# Interface mutations in an antibody Fv directed at Holo

The target is Holo, a protein from Actinomycetes, and the sequence studied may represent a single domain of it. Its binding site is a largely helical surface, flanked by loops, where hydrophobic side chains lie among acidic ones.

Target sequence: MTQQTTAPIDVIKEWILGKHEDRTDVAADEDLIENRLVDSLSFVEFVFLIEETAGVEIDLDNLDINDVRTLDAIEKRFLAG

Starting Fv: VH: QVQLQESGPGLVKPSETLSLTCTVSGFSVSNYAYHWVRQAPGKGLEWLGVILVTLTTKYNTPFTSRLTISVDTSKNQFSLKLSSVTAADTAVYYCARSHLGAIDHWGQGTLVTVSS VL: EIVLTQSPDFQSVTPKEKVTITCRASQSVRLKLHWYQQKPDQSPKLLIKHVSTLESGIPSRFSGSGSGTDFTLTINSLEAEDAATYYCQQSRKYPWTFGQGTKLEIK

Folding the sequences together gives this model.
Amino acid sequence: MTQQTTAPIDVIKEWILGKHEDRTDVAADEDLIENRLVDSLSFVEFVFLIEETAGVEIDLDNLDINDVRTLDAIEKRFLAG
Amino acid sequence: QVQLQESGPGLVKPSETLSLTCTVSGFSVSNYAYHWVRQAPGKGLEWLGVILVTLTTKYNTPFTSRLTISVDTSKNQFSLKLSSVTAADTAVYYCARSHLGAIDHWGQGTLVTVSS
Amino acid sequence: EIVLTQSPDFQSVTPKEKVTITCRASQSVRLKLHWYQQKPDQSPKLLIKHVSTLESGIPSRFSGSGSGTDFTLTINSLEAEDAATYYCQQSRKYPWTFGQGTKLEIK
Repeated sequence: MTQQTTAPIDVIKEWILGKHEDRTDVAADEDLIENRLVDSLSFVEFVFLIEETAGVEIDLDNLDINDVRTLDAIEKRFLAG
Repeated sequence: QVQLQESGPGLVKPSETLSLTCTVSGFSVSNYAYHWVRQAPGKGLEWLGVILVTLTTKYNTPFTSRLTISVDTSKNQFSLKLSSVTAADTAVYYCARSHLGAIDHWGQGTLVTVSS
Repeated sequence: EIVLTQSPDFQSVTPKEKVTITCRASQSVRLKLHWYQQKPDQSPKLLIKHVSTLESGIPSRFSGSGSGTDFTLTINSLEAEDAATYYCQQSRKYPWTFGQGTKLEIK
């Protein structure tokens, strides 16, 4: 048995799916902002989730939105491993 | 529904290692960040450390040389080992889960006494 | 390390009164400030997360407010069951820290 059954990025993916009952999946390169899977109402919570998953502080004032625009970008920028 | 339960010896001798296990039910241990927090008798809450979904650990500064937090996904458990204990380590030990920075689920707590 | 200082340490209160507990952080914790209730011989329970959001199942007489470094927990019309110790906690920076606690007793 592997020590971990959920990849860290899947925590974020499942949070997105939990907010969108009409979705069963999110593609790794899908634009989360343009497709309104994360919007202005959920954005702060989304950033908090990335912070806790990765164990880092994200400065919202200096965040490059492209680093969080897709699951692939989040994984590369914050969860590299 | 998420439940957390601490287990382990209630009495530990000075200089030995305190070892506790938290059994998680209702959710996979690998899906959240899990913490240890303690409370000496009559005192406030003291955060000890966390194991993150990435398996990265963060420890409170006084404990960095003595504390190990680990996870066993096959048993849905995470653990605390605190080495070289003294009477100052006598406390109720809580395991806990956080979501978005808030500790939303707490175990029952287990009293560990360090005494000869 | 971010130090959280609560005030008062202790307060004797009468049912139906409004109770205010403060938490001051040594540096900004932005919105990452949370409140817990701990009754005697029980585990802490999350009351309020992110300054002002009530946790599910918490009575509406509890509320939180503040910003940056200065935060307040308010109990509007205290009930006898609210006798407990209250803690603030910050999650902005590791190590996470708690305030020293505020004990409320029924007069």

All structures and binding outcomes here are computational estimates, and none has been measured. Numbering is sequential along each chain. Antibody residues are marked heavy or light, and each variant is compared with the baseline, the best design up to that point.

In the starting model, heavy Ala33, Ser98, Leu100 and Gly101 surround target Glu52, while heavy Val53 and Thr54 rest against target Pro8. The light chain contacts target Phe48 and pairs basic side chains with target Glu51 and Glu57.

## Heavy p.Leu55Gly and p.His99Glu

For the variant combining heavy p.Leu55Gly and p.His99Glu, predicted affinity is far lower than the baseline's. In CDR-H2, glycine gives up the leucine's faint contact with target Gln3 and Gln4. In CDR-H3, histidine grazes target Leu49 and Glu52, whereas glutamate grazes only Glu52. Light Lys93 also loses its salt bridge to target Glu57. Repulsion between neighbouring carboxylates is plausible, although this variant cannot separate the two mutations.

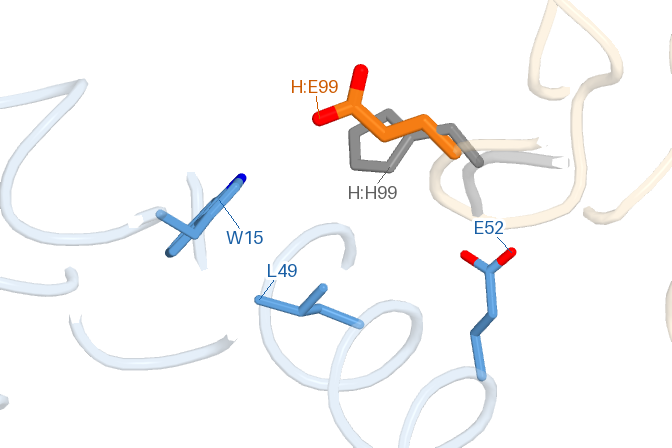
Heavy p.His99Glu, with the old side chain in gray, the new in orange, and target Trp15, Leu49 and Glu52 in blue. Throughout, dashed lines are the polar contacts of just the one model drawn; the text follows the consensus of the predictions, so the two can differ.

## Heavy p.Tyr34Leu

Heavy p.Tyr34Leu is evaluated for its effect on binding, and the prediction is favorable. Neither side chain at this CDR-H1 position holds a contact with the target, and heavy Lys58 ceases to pack against target Gly55. The contacts do not explain the gain, which may be indirect. This variant becomes the baseline.

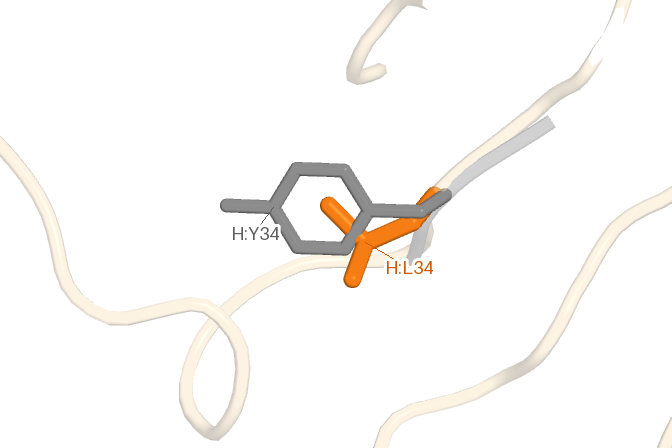
Heavy p.Tyr34Leu, with no target residue near enough to be drawn.

## Heavy p.Val53Pro

Modelled binding after heavy p.Val53Pro remains comparable. Valine in CDR-H2 lies against target Pro8 and Val11, while proline meets Val11 and Thr53. One compact, nonpolar residue apparently substitutes for another, and the baseline keeps valine.

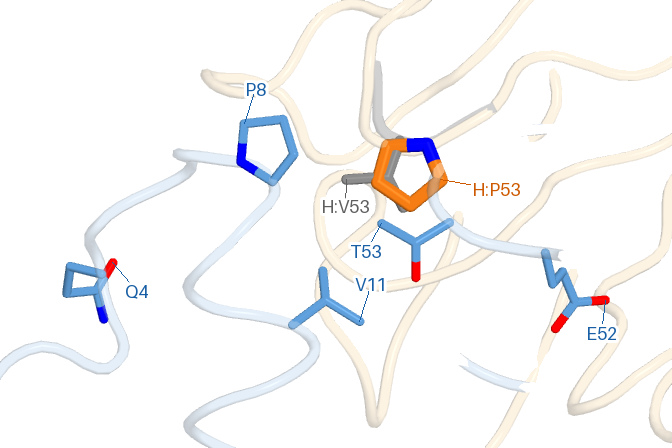
Heavy p.Val53Pro beside target Gln4, Pro8, Val11, Glu52 and Thr53.

## Heavy p.Leu55Gly

With heavy p.Leu55Gly alone, computed affinity stays about where it was. Neither residue engages the target consistently in this background, and leucine is retained. This tolerance suggests that heavy p.His99Glu contributes to the earlier paired loss, though the baselines differ.

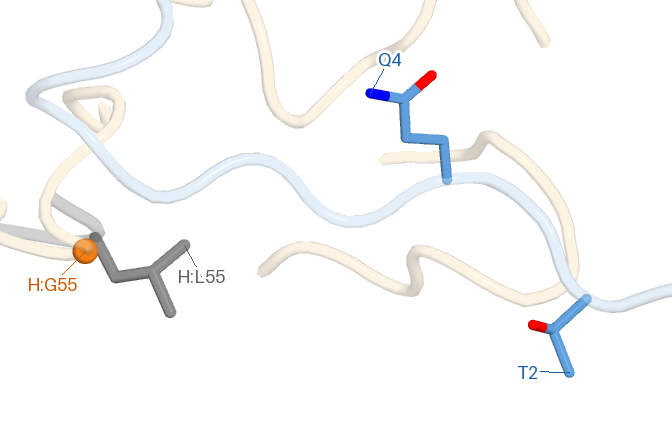
Heavy p.Leu55Gly near target Thr2 and Gln4.

## Heavy p.Ala33His

By the model's reckoning, the heavy p.Ala33His variant is a far weaker binder than the baseline. The CDR-H1 alanine sits directly against target Glu52. With histidine, no reliable bound arrangement emerges, so crowding by the larger ring is only an inference.

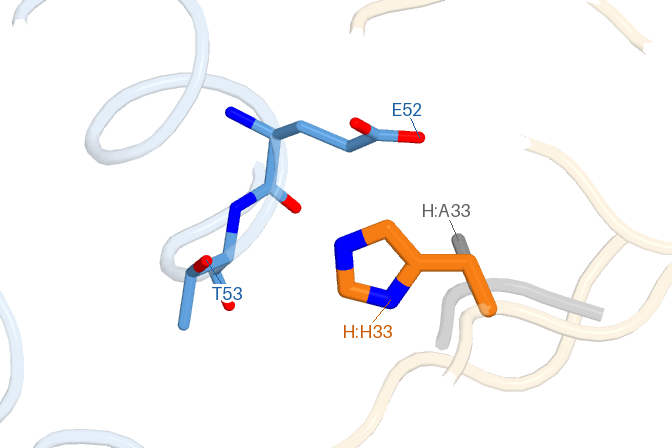
Heavy p.Ala33His with target Glu52 and Thr53.

## Heavy p.Ala33Thr and p.Thr54Asp

The variant carrying heavy p.Ala33Thr and p.Thr54Asp has much lower predicted affinity than the baseline. Heavy Thr33 still meets target Glu52, but heavy Asp54 in CDR-H2 scarcely reaches target Pro8, against which the original threonine packs. The backbone hydrogen bond from heavy Gly101 to target Glu52 disappears, as does the salt bridge from light Lys93 to target Glu57. A branched residue may disturb the fit around the glutamate, and a carboxylate may suit the nonpolar proline poorly; either could contribute.

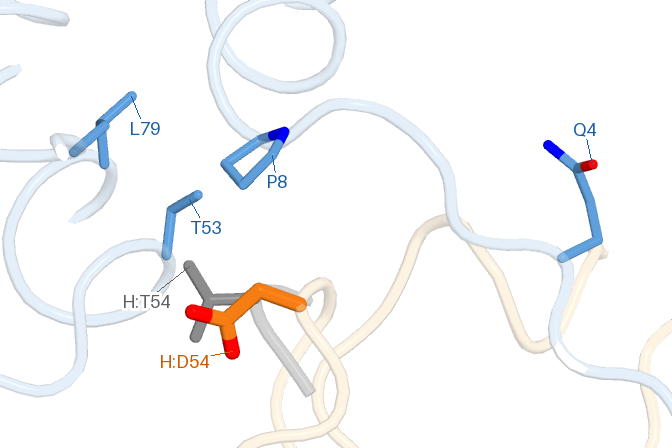
Heavy p.Thr54Asp among target Gln4, Pro8, Thr53 and Leu79.

## Heavy p.Asn31Phe and p.His99Glu

Evaluated together, heavy p.Asn31Phe and p.His99Glu receive an unfavorable binding prediction. The baseline's CDR-H1 asparagine only brushes target Thr6 and Val11, whereas phenylalanine packs against both and against Glu14. Heavy Glu99 again lies near target Glu52 and loses touch with Leu49. Charge repulsion may outweigh the added packing, but the effect of phenylalanine alone is unknown.

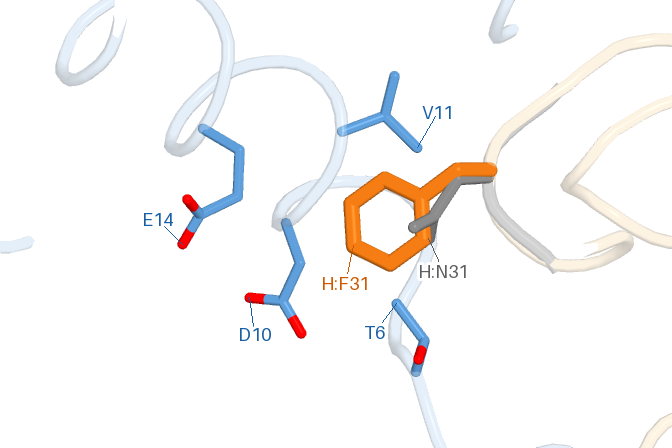
Heavy p.Asn31Phe beside target Thr6, Asp10, Val11 and Glu14.

## Light p.Lys32Tyr

With light p.Lys32Tyr, expected affinity falls sharply. The CDR-L1 lysine lies along target Phe48 and forms a salt bridge with Glu51. Tyrosine contacts both but replaces the charge pair with a hydrogen bond. Although light Arg92 gains a salt bridge to target Glu51, the loss suggests that this cannot replace a slender cation at light position 32.

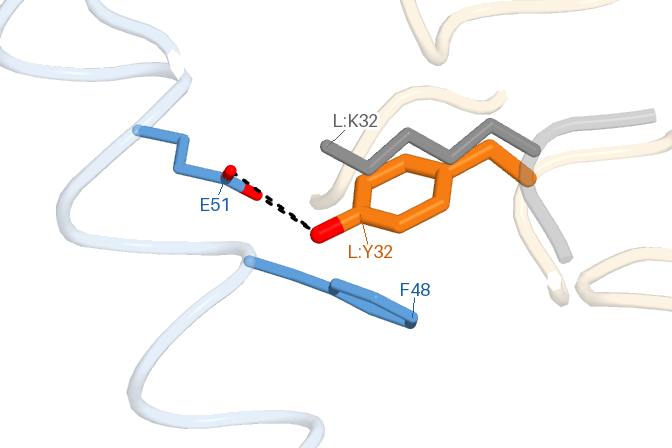
Light p.Lys32Tyr with target Phe48 and Glu51.

## Heavy p.His99Glu and light p.Lys32Arg

Predicted binding deteriorates after heavy p.His99Glu and light p.Lys32Arg. Arginine preserves the lysine's contacts and adds a hydrogen bond to the backbone of target Ile58. Light Arg30 gains a salt bridge to target Asp61, but light Arg92 and Lys93 both lose theirs to target Glu57. Heavy Glu99 once more grazes target Glu52. The cost could arise from the added acid, the rearranged charge pairs, or both.

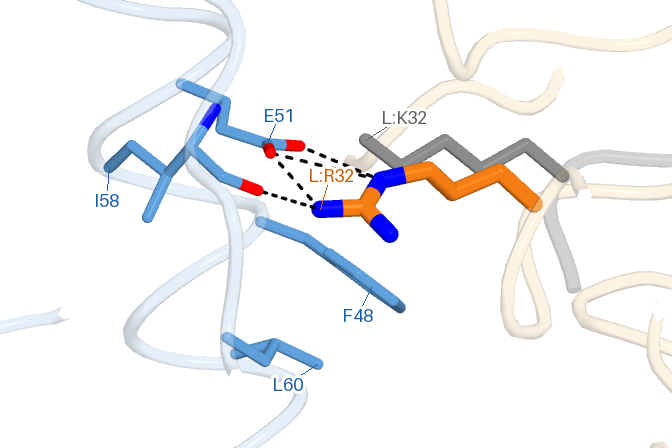
Light p.Lys32Arg among target Phe48, Glu51, Ile58 and Leu60.

## Heavy p.Ser98Ile

The model rates heavy p.Ser98Ile a much weaker binder than the baseline. The CDR-H3 serine forms a hydrogen bond with target Glu52, which isoleucine hardly touches. Heavy Ala33 also loses its packing there, and light Lys93 its salt bridge to target Glu57. A small hydroxyl-bearing residue appears to suit this carboxylate much better than a branched hydrocarbon.

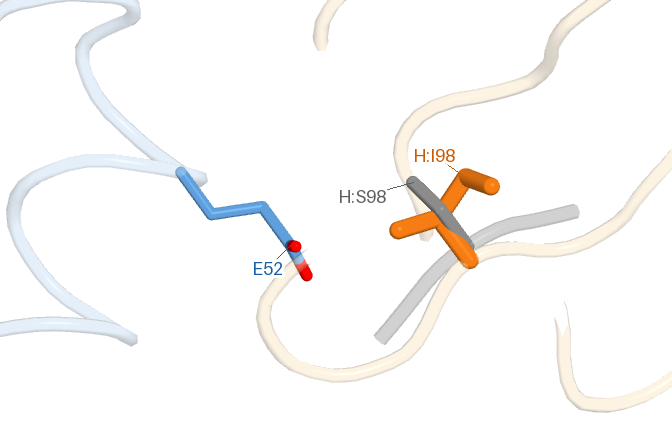
Heavy p.Ser98Ile next to target Glu52.

## Light p.Arg30Tyr

For light p.Arg30Tyr, computed affinity is similar to the baseline's. In the baseline, this CDR-L1 arginine only skims target Glu57, Ile58 and Asp59, while tyrosine settles against Phe48 and Leu60. Hydrophobic contact may roughly compensate for lost electrostatic attraction, and arginine is kept.

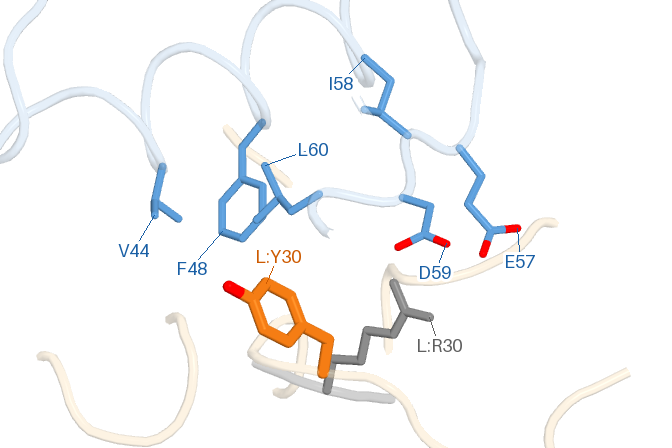
Light p.Arg30Tyr with target Val44, Phe48, Glu57, Ile58, Asp59 and Leu60.

## Heavy p.Val53Lys

When heavy p.Val53Lys is assessed for binding, the prediction is strongly unfavorable. Valine covers target Pro8 and Val11, whereas the lysine variant cannot be placed on the target with confidence. Since proline is tolerated, a long, charged side chain probably fits this nonpolar patch poorly.

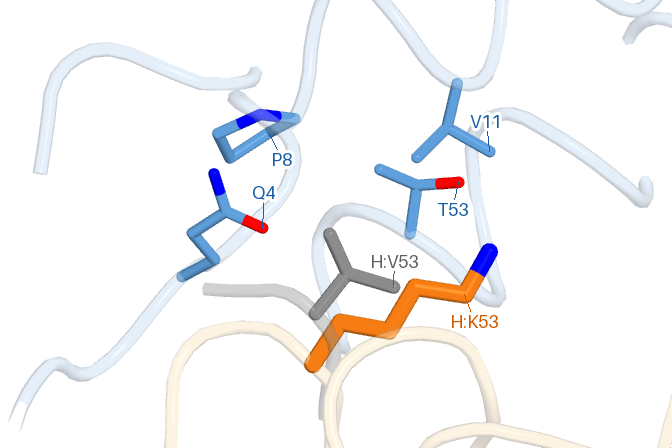
Heavy p.Val53Lys near target Gln4, Pro8, Val11 and Thr53.

## Heavy p.Thr56Asn and p.His99Tyr

Modelled binding improves after heavy p.Thr56Asn and p.His99Tyr. Heavy position 56, in CDR-H2, makes no lasting target contact before or after. Tyrosine extends the histidine's glancing contacts with target Leu49 and Glu52 to include Trp15 and Glu45. A larger neutral ring may cover this surface better, but neither mutation is isolated. Both enter the baseline.

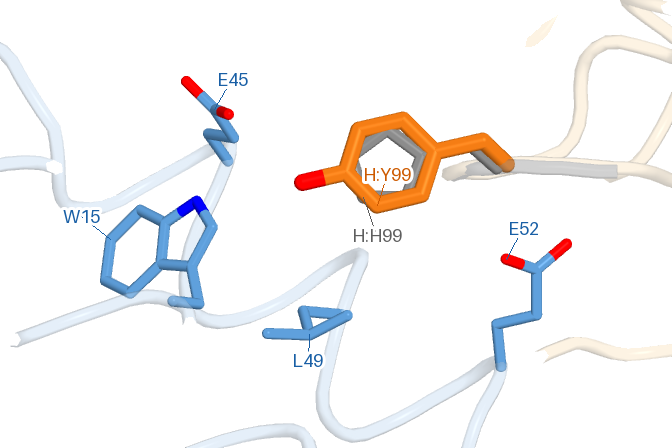
Heavy p.His99Tyr beside target Trp15, Glu45, Leu49 and Glu52.

## Heavy p.Tyr99Asp

With heavy p.Tyr99Asp, predicted affinity falls. Aspartate gives up the ring's slight contacts and places a negative charge close to target Glu52. Repulsion is a reasonable inference, consistent with every variant containing heavy Glu99, and tyrosine stays.

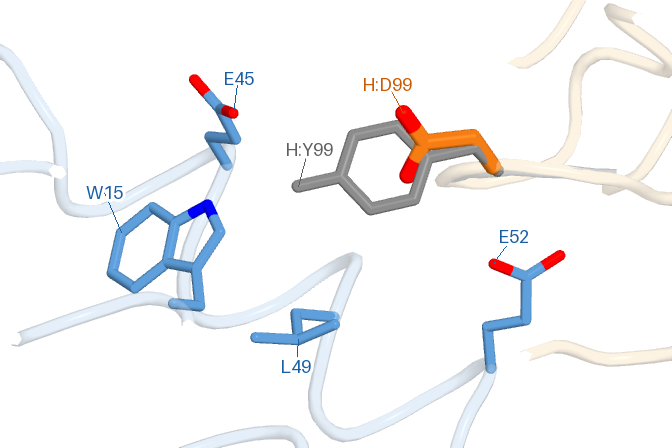
Heavy p.Tyr99Asp beside target Trp15, Glu45, Leu49 and Glu52.

## Heavy p.Gly101Leu

By the model's reckoning, heavy p.Gly101Leu gives a stronger binder than the baseline. The CDR-H3 glycine offers only a backbone hydrogen bond to target Glu52. Leucine keeps that bond and packs against target Phe48, Glu51 and Glu52, probably filling space beside the aromatic ring and the glutamates' aliphatic stems. The mutation is retained.

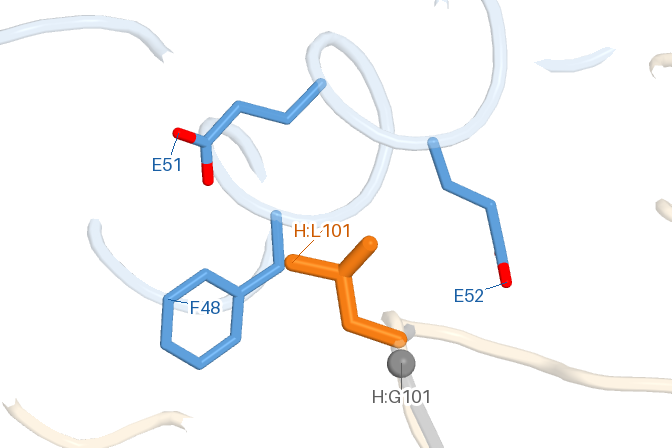
Heavy p.Gly101Leu with target Phe48, Glu51 and Glu52.

## The resulting Fv and the preferences of the site

The best design carries heavy p.Tyr34Leu, p.Thr56Asn, p.His99Tyr and p.Gly101Leu. It is predicted to bind far better than the starting Fv, and its interface is modelled with confidence.

Final Fv: VH: QVQLQESGPGLVKPSETLSLTCTVSGFSVSNYALHWVRQAPGKGLEWLGVILVTLNTKYNTPFTSRLTISVDTSKNQFSLKLSSVTAADTAVYYCARSYLLAIDHWGQGTLVTVSS VL: EIVLTQSPDFQSVTPKEKVTITCRASQSVRLKLHWYQQKPDQSPKLLIKHVSTLESGIPSRFSGSGSGTDFTLTINSLEAEDAATYYCQQSRKYPWTFGQGTKLEIK

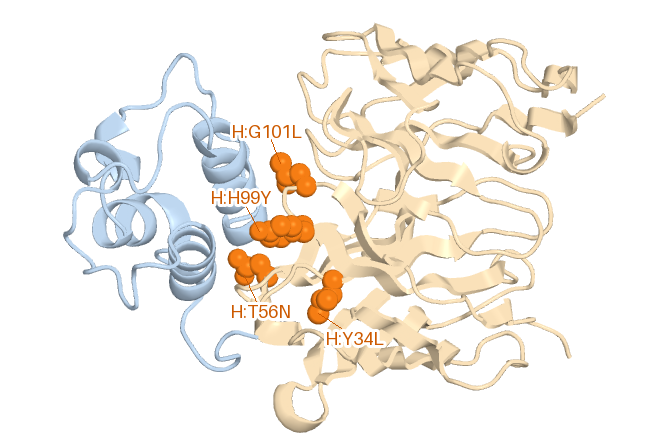
The final complex, with the target in pale blue, the Fv in pale orange, and side chains that differ from the start as orange spheres.

The predictions favor a close fit around target Glu52: a small residue at heavy 33, a small hydrogen-bond donor at heavy 98, and backbone hydrogen bonds from heavy 100 and 101, whose leucines also cover target Leu49 and Phe48. They favor a compact nonpolar residue at heavy 53 and lysine at light 32 opposite target Glu51, with light Arg30, Arg92 and Lys93 facing target Glu57, although light 30 also accepts tyrosine. Leucine is preferred to tyrosine at heavy 34, outside the contact surface, and a neutral aromatic at heavy 99 has more tentative support. The predictions argue against acids at heavy 99, bulk at heavy 33 or 98, a long charged residue at heavy 53, and added contacts that come at the expense of existing salt bridges.